Designing a minibinder for a DUF2203 family protein

The target is a DUF2203 family protein, or possibly one domain of it, from the Cyanobacteriota/Melainabacteria group.

Target sequence: MRYEKTFTIEQAKELLPAVKQMLIKANDELKAIEERLRAVNEEFQDSERELATVKATKDDAAELQRLRECRARFQERTQKLSAVQHEYEDCLYKWVHKITDLGIILRDIPTGLIDFPAEKGETQYLLCWRLDDKDLDFWHLPNDGFIGRRPLAVLDEYF

Starting binder sequence: MSEPSRRLAEYFAEARLEDLRALLSVARRSQRRSDRVLREMRRRGVSLNSPGQREALGIAREPHERLIRLAEYVLREEE

Co-folded model of the target and the binder:
Amino acid sequence: MRYEKTFTIEQAKELLPAVKQMLIKANDELKAIEERLRAVNEEFQDSERELATVKATKDDAAELQRLRECRARFQERTQKLSAVQHEYEDCLYKWVHKITDLGIILRDIPTGLIDFPAEKGETQYLLCWRLDDKDLDFWHLPNDGFIGRRPLAVLDEYF
Amino acid sequence: MSEPSRRLAEYFAEARLEDLRALLSVARRSQRRSDRVLREMRRRGVSLNSPGQREALGIAREPHERLIRLAEYVLREEE
């Protein structure tokens, strides 16, 4: 299916600085939440190990009280882990929508790989860029992907 | 009762059924939210295959699944 929105090369180049900053910020925010998630997961694992040490019997009030305390902590840490994962998911959702609502195809956030739908005559192609690229200098056909991208300089020689 | 089932029951000994139902409801909502997010990312064609992404999106899934199984087992035995 043809893309609903297309960009001229000039429109894509004009928009690119803002999209680059969005990708940098998205990566920074997601990485920060990843670090917090690892820390909270360690706390969760500690609570799980502590709970596993309790020998709950109805004849030992001290062990039953320890079970209640360890269970409560395990449940608290499980909820905290869930909450931080929700933060990650919300952050991911926010940035994906913000970028793709511009009409940009977002392929991969860590590398910042994006495509701008473009057309030349009746042929549709994609302007390809990622964070490691200095400038918007590449294109490919929809089926060629990043691996098959070609320098923009040769675009006029194609179709 | 198998060893996993007995350990599950030990985790929830003396828990109030009302508390277990609330916990189950929260865990189920959390899991459905995560599934919805994954579906949306797939629909938009966004890759989620980096090690960090896979870790972050999956780290709570197993604990949630264990918690759901725990609560469901205890609630079924009480009914």

Every structure and binding outcome here is a prediction from a computed model, not a measurement.

1. The starting binder is the first template. On its second helix, Glu40 rests on target Tyr93 and hydrogen-bonds to His97, while Arg44 bonds to target His97, Thr100 and Asp101. In what direction, if any, would Glu40Arg + Arg44Tyr move binding? Prediction: No direction; it stays put, and the template stands. Arg40 still rests on target Tyr93, and Tyr44 lies against target Val96 and Thr100. Nonpolar contact may make up for the lost hydrogen bonds and salt bridge.

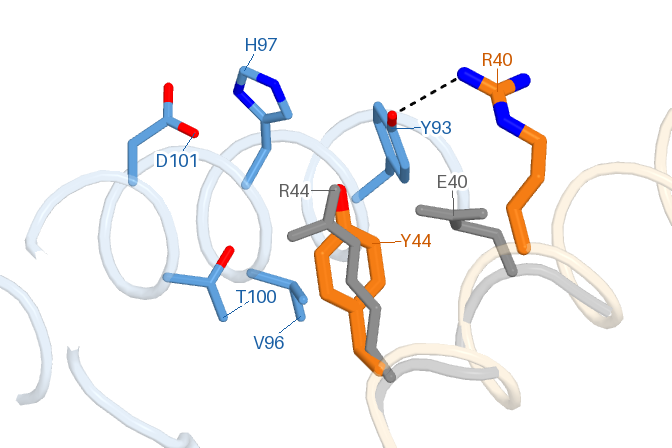
Glu40Arg + Arg44Tyr near target Tyr93, Val96, His97, Thr100 and Asp101, with old side chains gray, new ones orange and target residues blue. Throughout, dashed lines are the polar contacts of just the one model drawn; the description keeps to bonds found in a majority of the models.

2. Binder Arg44 forms a salt bridge with target Asp101, and the loop residue Ser47 pairs backbone to backbone with target Arg107. Is the Arg44Asn + Ser47Pro design expected to keep, gain or lose binding? Prediction: Likely to lose binding, so neither change is kept. Asn44 only grazes the target, and Pro47 gives up the backbone hydrogen bond. Proline has no amide hydrogen and restricts the backbone, which could explain the loss, although the shorter Asn44 may contribute.

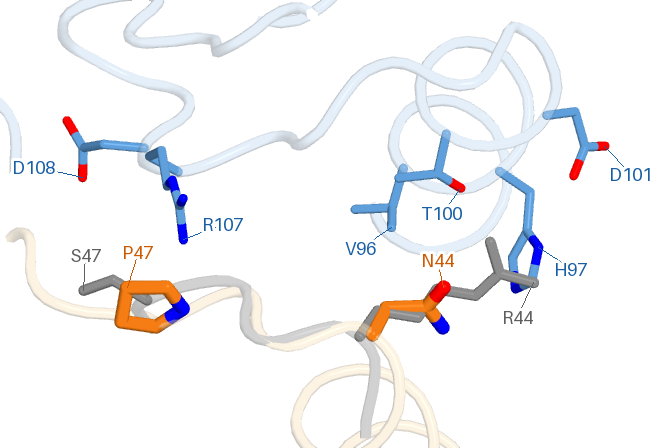
Arg44Asn + Ser47Pro near target His97, Thr100, Asp101 and Arg107.

3. Val46 in the binder's loop touches target Val96 and Leu106, and Gln53 on its third helix touches target Pro110. Up, down or flat: binding after Val46Ile + Gln53Ile? Prediction: Flat, and the template is unchanged. Both isoleucines meet the same partners as the residues they replace, so their greater hydrophobicity seems to find little extra surface to cover.

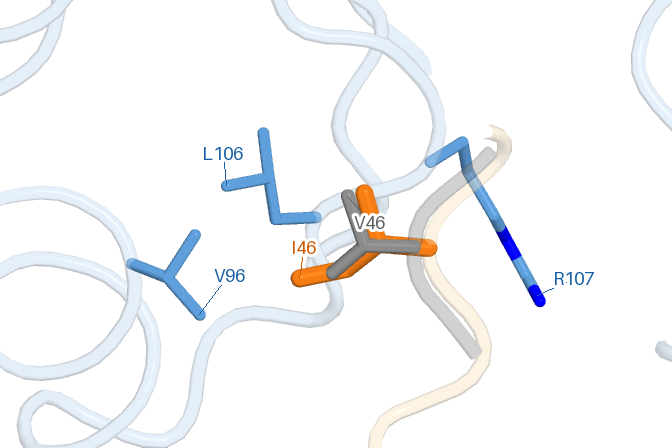
Val46Ile beside target Val96, Leu106 and Arg107.

4. Binder Val37, on the second helix, leans on target Glu89, while Val46 covers target Val96 and Leu106. Does Val37Tyr + Val46Trp push affinity up or down? Prediction: Down, and the design is set aside. Tyr37 adds contact with target Tyr93 and a hydrogen bond to Asp90, and Trp46 reaches target Leu92. Elsewhere, however, binder Tyr11, Glu14 and Ser30 lose polar links. The bulky rings may shift how the binder sits, though neither can be singled out.

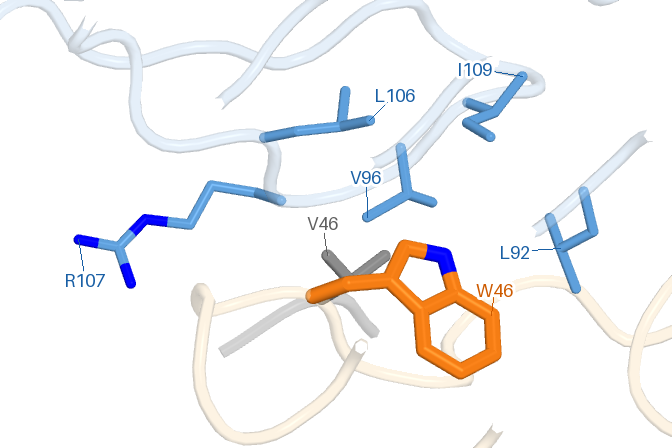
Val46Trp among target Leu92, Val96, Leu106 and Ile109.

5. Arg33 on the binder's second helix lies against target His86 and forms salt bridges with Glu89 and Asp90. The binder's loop residue Leu48 touches target Leu92. Will Arg33Lys + Leu48Ile let the binder engage more strongly? Prediction: No, about as strongly, so the template remains. Lys33 retains target His86 and Asp90 but not Glu89, and Ile48 scarcely reaches target Leu92. A long, positive side chain may be enough beside this acidic patch.

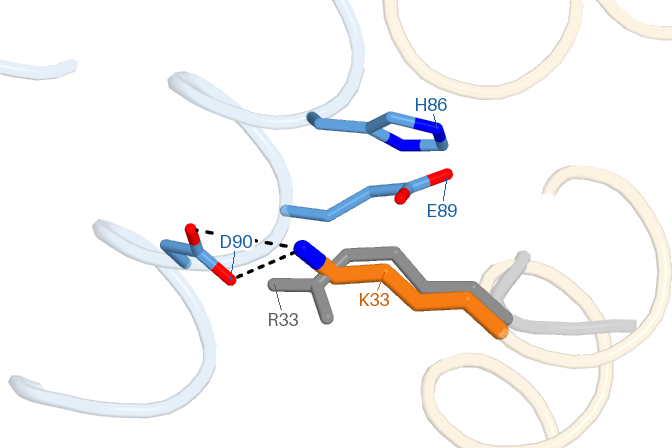
Arg33Lys facing target His86, Glu89 and Asp90.

6. On the binder's second helix, Val26 only brushes target Gln79, and Ser30 hydrogen-bonds to target Ser82. Does Val26Phe + Ser30Asn weaken or strengthen the grip? Prediction: Strengthens it, and this design becomes the template. Phe26 spreads across target Thr78, Gln79 and Ser82, while Asn30 bonds to both Ser82 and His86 of the target. The ring probably fills space that valine leaves open, and the amide offers more hydrogen bonding than a hydroxyl. Their separate shares are unknown.

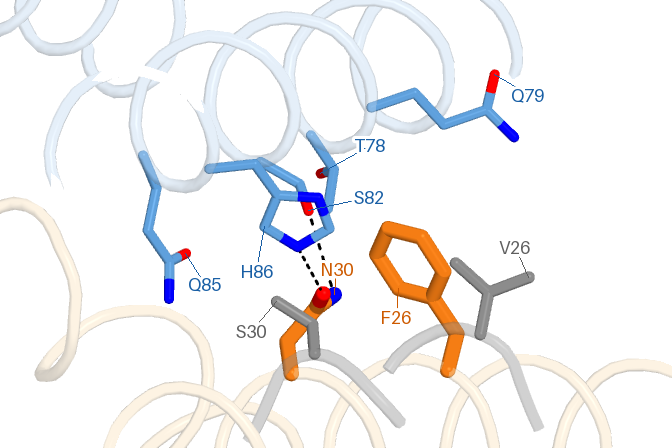
Val26Phe + Ser30Asn along target Thr78, Gln79, Ser82, Gln85 and His86.

7. In this template, binder Arg44 contacts target Val96 and bonds to His97, Thr100 and Asp101, while Val46 touches target Val96, Leu106 and Ile109. Which way, if any, would Arg44Leu + Val46Ile move binding? Prediction: Neither way, and the changes are dropped. Leu44 makes only glancing contact, and Ile46 still covers target Val96 and Leu106. As in design 1, the arginine's polar bonds appear dispensable, which points toward Ser47Pro as the likelier cost in design 2.

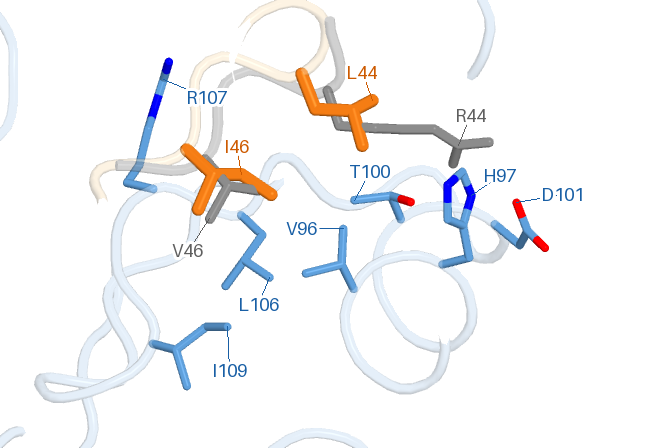
Arg44Leu + Val46Ile near target Val96, His97, Thr100, Asp101 and Leu106.

8. Glu14 on the binder's first helix hardly touches target Leu67, and Ala56 on its third nestles against target Glu34 and Tyr88. Should Glu14Asp + Ala56Asp keep, gain or lose binding? Prediction: Likely to lose binding, so the template holds. Asp14 forms salt bridges with target Arg68 and Arg71, and Asp56 forms one with target Arg38. Yet Asp56 also loses target Tyr88 and sits close to the negative Glu34. Repulsion at a site that suits alanine plausibly outweighs the new charge pairs.

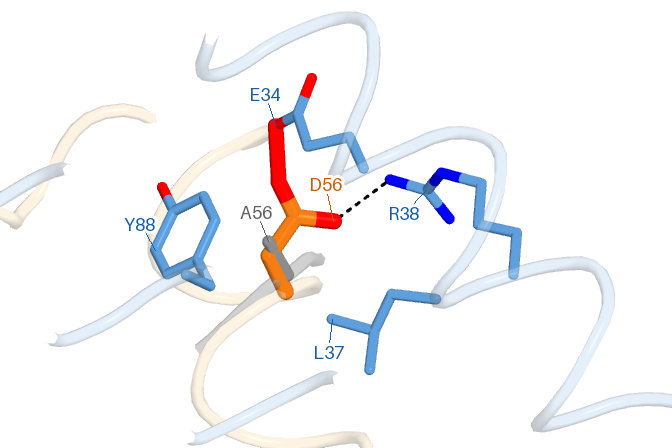
Ala56Asp amid target Glu34, Leu37, Arg38 and Tyr88.

9. Pro4 on the binder's first helix has no lasting target contact, and His64 on its third hydrogen-bonds to target Gln85. Binding after Pro4Leu + His64Phe: up, down or flat? Prediction: Up, and both changes join the template. Leu4 lies along target Glu48 and Arg49, while Phe64 trades the hydrogen bond for packing against target Thr78, Leu81 and Ser82. Both probably help by burying surface, since even polar residues offer carbon atoms for a hydrophobic neighbor to cover.

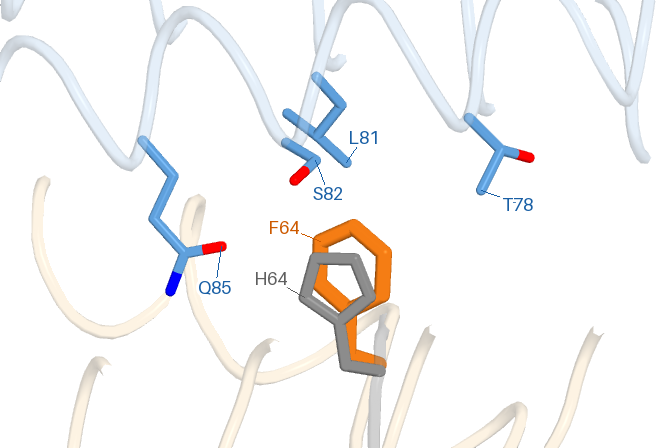
His64Phe beside target Thr78, Leu81, Ser82 and Gln85.

10. On the binder's first helix, Tyr11 sits against target Leu51, Leu67 and Arg71, whereas Phe12 makes no consistent contact. Does Tyr11His + Phe12Leu raise or lower affinity? Prediction: Neither, it seems, and the template stays. His11 keeps target Leu51 and hydrogen-bonds to the target backbone at Leu51 and Val54, perhaps offsetting its reduced packing. Leu12 is likewise without a steady partner.

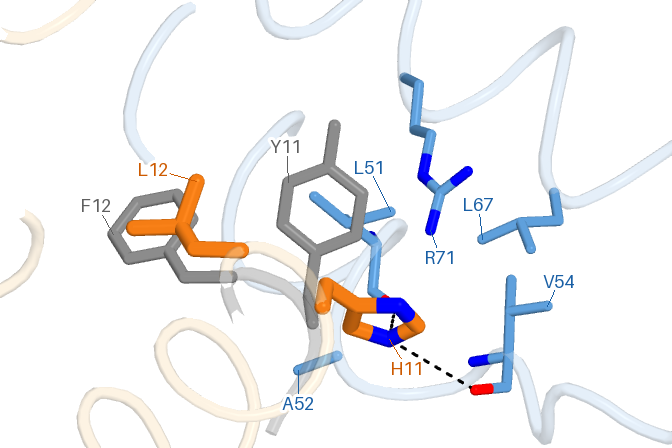
Tyr11His + Phe12Leu near target Leu51, Val54, Leu67 and Arg71.

11. Binder Tyr11 again starts against target Leu51, Leu67 and Arg71, with Ser47 paired to the backbone of target Arg107. Will Tyr11His + Ser47Asn make the binder hold more strongly? Prediction: No, about as strongly, and neither change is adopted. His11 keeps target Leu51, this time hydrogen-bonding to Arg71. Asn47 preserves the backbone pairing that proline loses, suggesting that the main chain matters more than the side chain here.

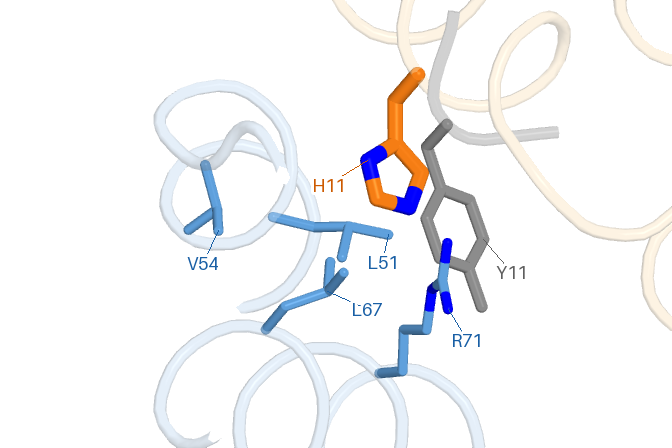
Tyr11His among target Leu51, Val54, Leu67 and Arg71.

12. Binder Asn30 now hydrogen-bonds to target Ser82 and Gln85, and Phe64 covers target Thr78, Leu81 and Ser82. Does Asn30Met + Phe64Leu loosen or tighten the grip? Prediction: Loosens it greatly, so the template is retained. Met30 contacts target His86 and bonds to it through its own backbone, but its side chain cannot replace the amide's hydrogen bonds. Leu64 only skims target Thr78 and Ser82, and binder Phe26 loses Thr78 as well. The large drop probably reflects disruption of this shared patch, with the blame unresolved between the changes.

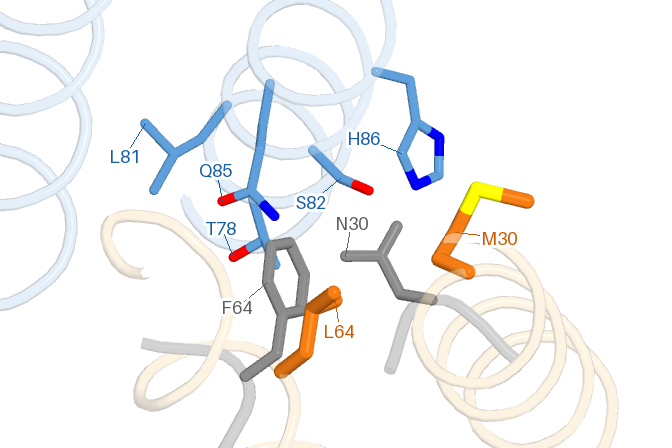
Asn30Met + Phe64Leu along target Thr78, Leu81, Ser82, Gln85 and His86.

13. In the current template, binder Val46 still touches target Val96 and Leu106, and Gln53 touches target Pro110. In what direction, if any, would Val46Ile + Gln53Ile move binding now? Prediction: It stays put, as does the template. Ile46 additionally reaches target Arg107, Asp108 and Ile109, and Ile53 keeps target Pro110. Binder Leu48 loses target Leu92, however, so contact may simply be redistributed around the loop.

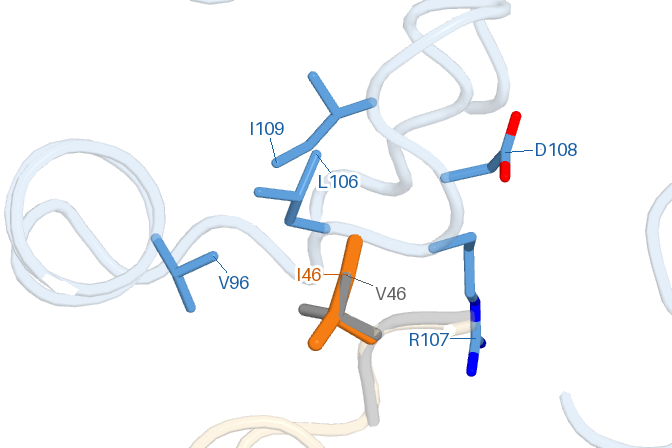
Val46Ile beside target Val96, Leu106, Arg107, Asp108 and Ile109.

14. Ser34 on the binder's second helix hydrogen-bonds to target Glu89, and Ser50 in its loop just grazes target Pro110. Is Ser34Gly + Ser50Asn expected to keep, gain or lose binding? Prediction: Likely to keep it, and the template carries on. Gly34 forfeits the hydrogen bond, while Asn50 settles against target Pro110. Either both effects are small or they cancel.

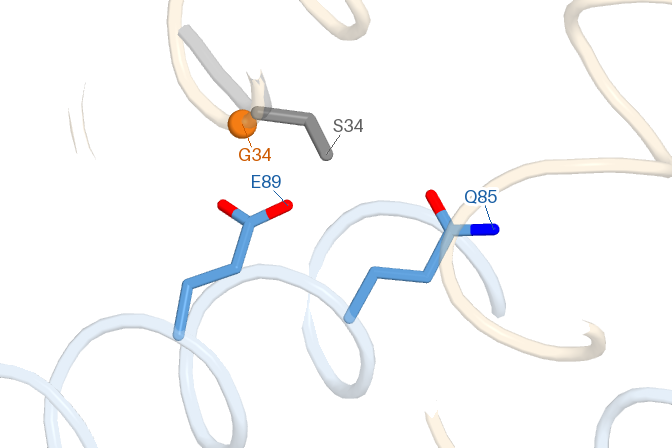
Ser34Gly near target Gln85 and Glu89.

15. Binder Glu40 rests on target Tyr93 and His97, hydrogen-bonding to the latter, and Phe64 lies on target Thr78, Leu81 and Ser82. Up, down or flat after Glu40Gln + Phe64Tyr? Prediction: Down, and the changes are discarded. Gln40 keeps only target Tyr93, and binder Arg44 loses its salt bridge. Tyr64 leaves the phenylalanine's patch to bond with target Gln85, as histidine does. Since design 1 tolerates similar losses at positions 40 and 44, the displaced ring is the likelier cause.

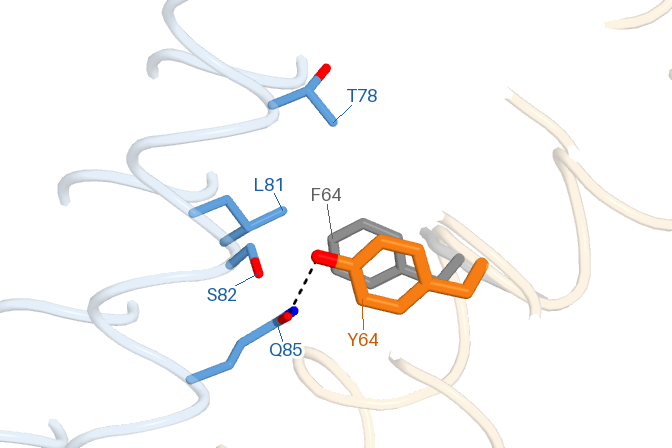
Phe64Tyr beside target Thr78, Leu81, Ser82 and Gln85.

16. Leu8 on the binder's first helix contacts target Glu48 and Leu51, while Arg33 spans target His86, Glu89 and Asp90. Does Leu8Phe + Arg33Ala push affinity up or down? Prediction: Down, leaving the template in place. Phe8 finds no stable contact, and Ala33 forms no salt bridge and hardly reaches target His86. Either loss could account for the decline. Unlike lysine in design 5, alanine offers the acidic patch neither reach nor charge.

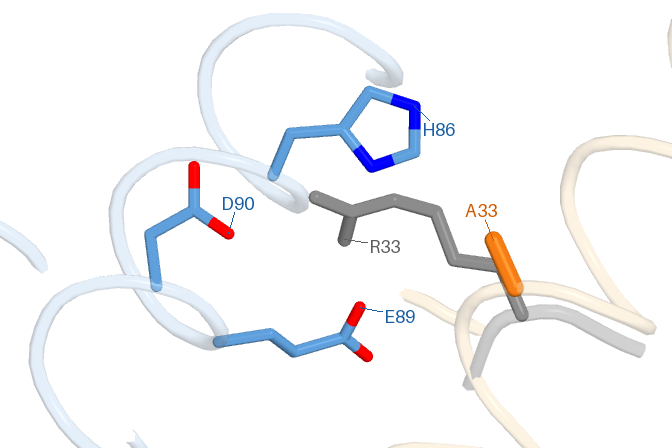
Arg33Ala facing target His86, Glu89 and Asp90.

17. On the binder's third helix, Gln53 touches target Pro110, and Glu55 forms a salt bridge with target Arg38. Will Gln53Ile + Glu55Gln let the binder engage more strongly? Prediction: No, about as strongly, so the template is kept. Ile53 holds on to target Pro110, and Gln55 hydrogen-bonds to target Arg38. A neutral polar partner apparently serves that arginine about as well as a charged one.

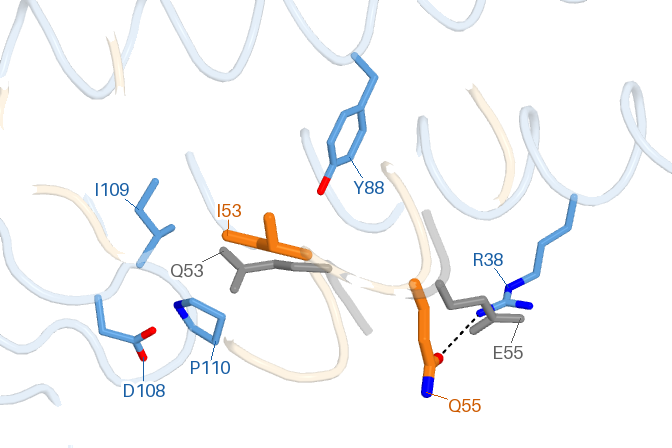
Gln53Ile + Glu55Gln near target Arg38, Tyr88 and Pro110.

The best overall is design 9, which carries Pro4Leu + Val26Phe + Ser30Asn + His64Phe. It is predicted to bind far better than the starting binder, and its modeled interface is a confident one.

Final binder sequence: MSELSRRLAEYFAEARLEDLRALLSFARRNQRRSDRVLREMRRRGVSLNSPGQREALGIAREPFERLIRLAEYVLREEE

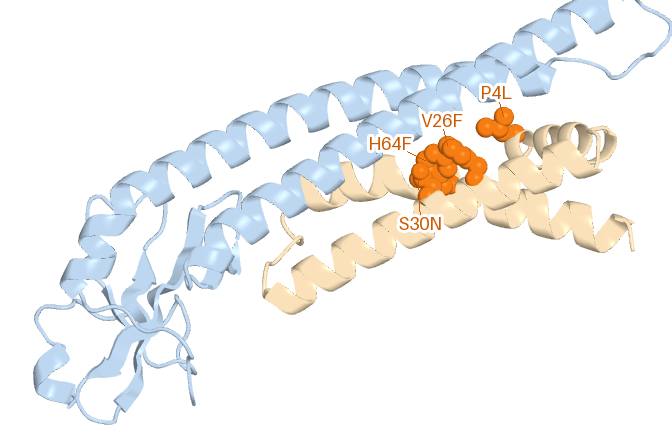
The whole final complex, with the target pale blue, the binder pale orange and side chains that differ from the start shown as orange spheres.

The predictions favor a binder that covers the target helix from Thr78 to Gln85, with phenylalanines at binder positions 26 and 64 and a hydrogen-bonding asparagine at 30. On the binder's first helix, they favor leucines at 4 and 8 against target Glu48, Arg49 and Leu51, with tyrosine or histidine at 11. They also favor arginine or lysine at binder position 33 near target Asp90, valine or isoleucine at 46 against target Val96 and Leu106, a backbone at 47 free to pair with target Arg107, and a small, uncharged residue at 56. Binder Met41, Ile59, Ala60 and Pro63 supply further nonpolar contact in the model, but their importance is untested. Binder positions 40, 44, 53 and 55 appear more forgiving.

Because the changes come in pairs, the cautions are inferences. The predictions disfavor leucine or tyrosine at binder position 64, methionine at 30, proline at 47, an acid at 56 beside target Glu34, loss of the positive side chain at 33, and large rings at 8, 37 and 46. Overall, they favor filling open surface while preserving existing packing over simply adding salt bridges.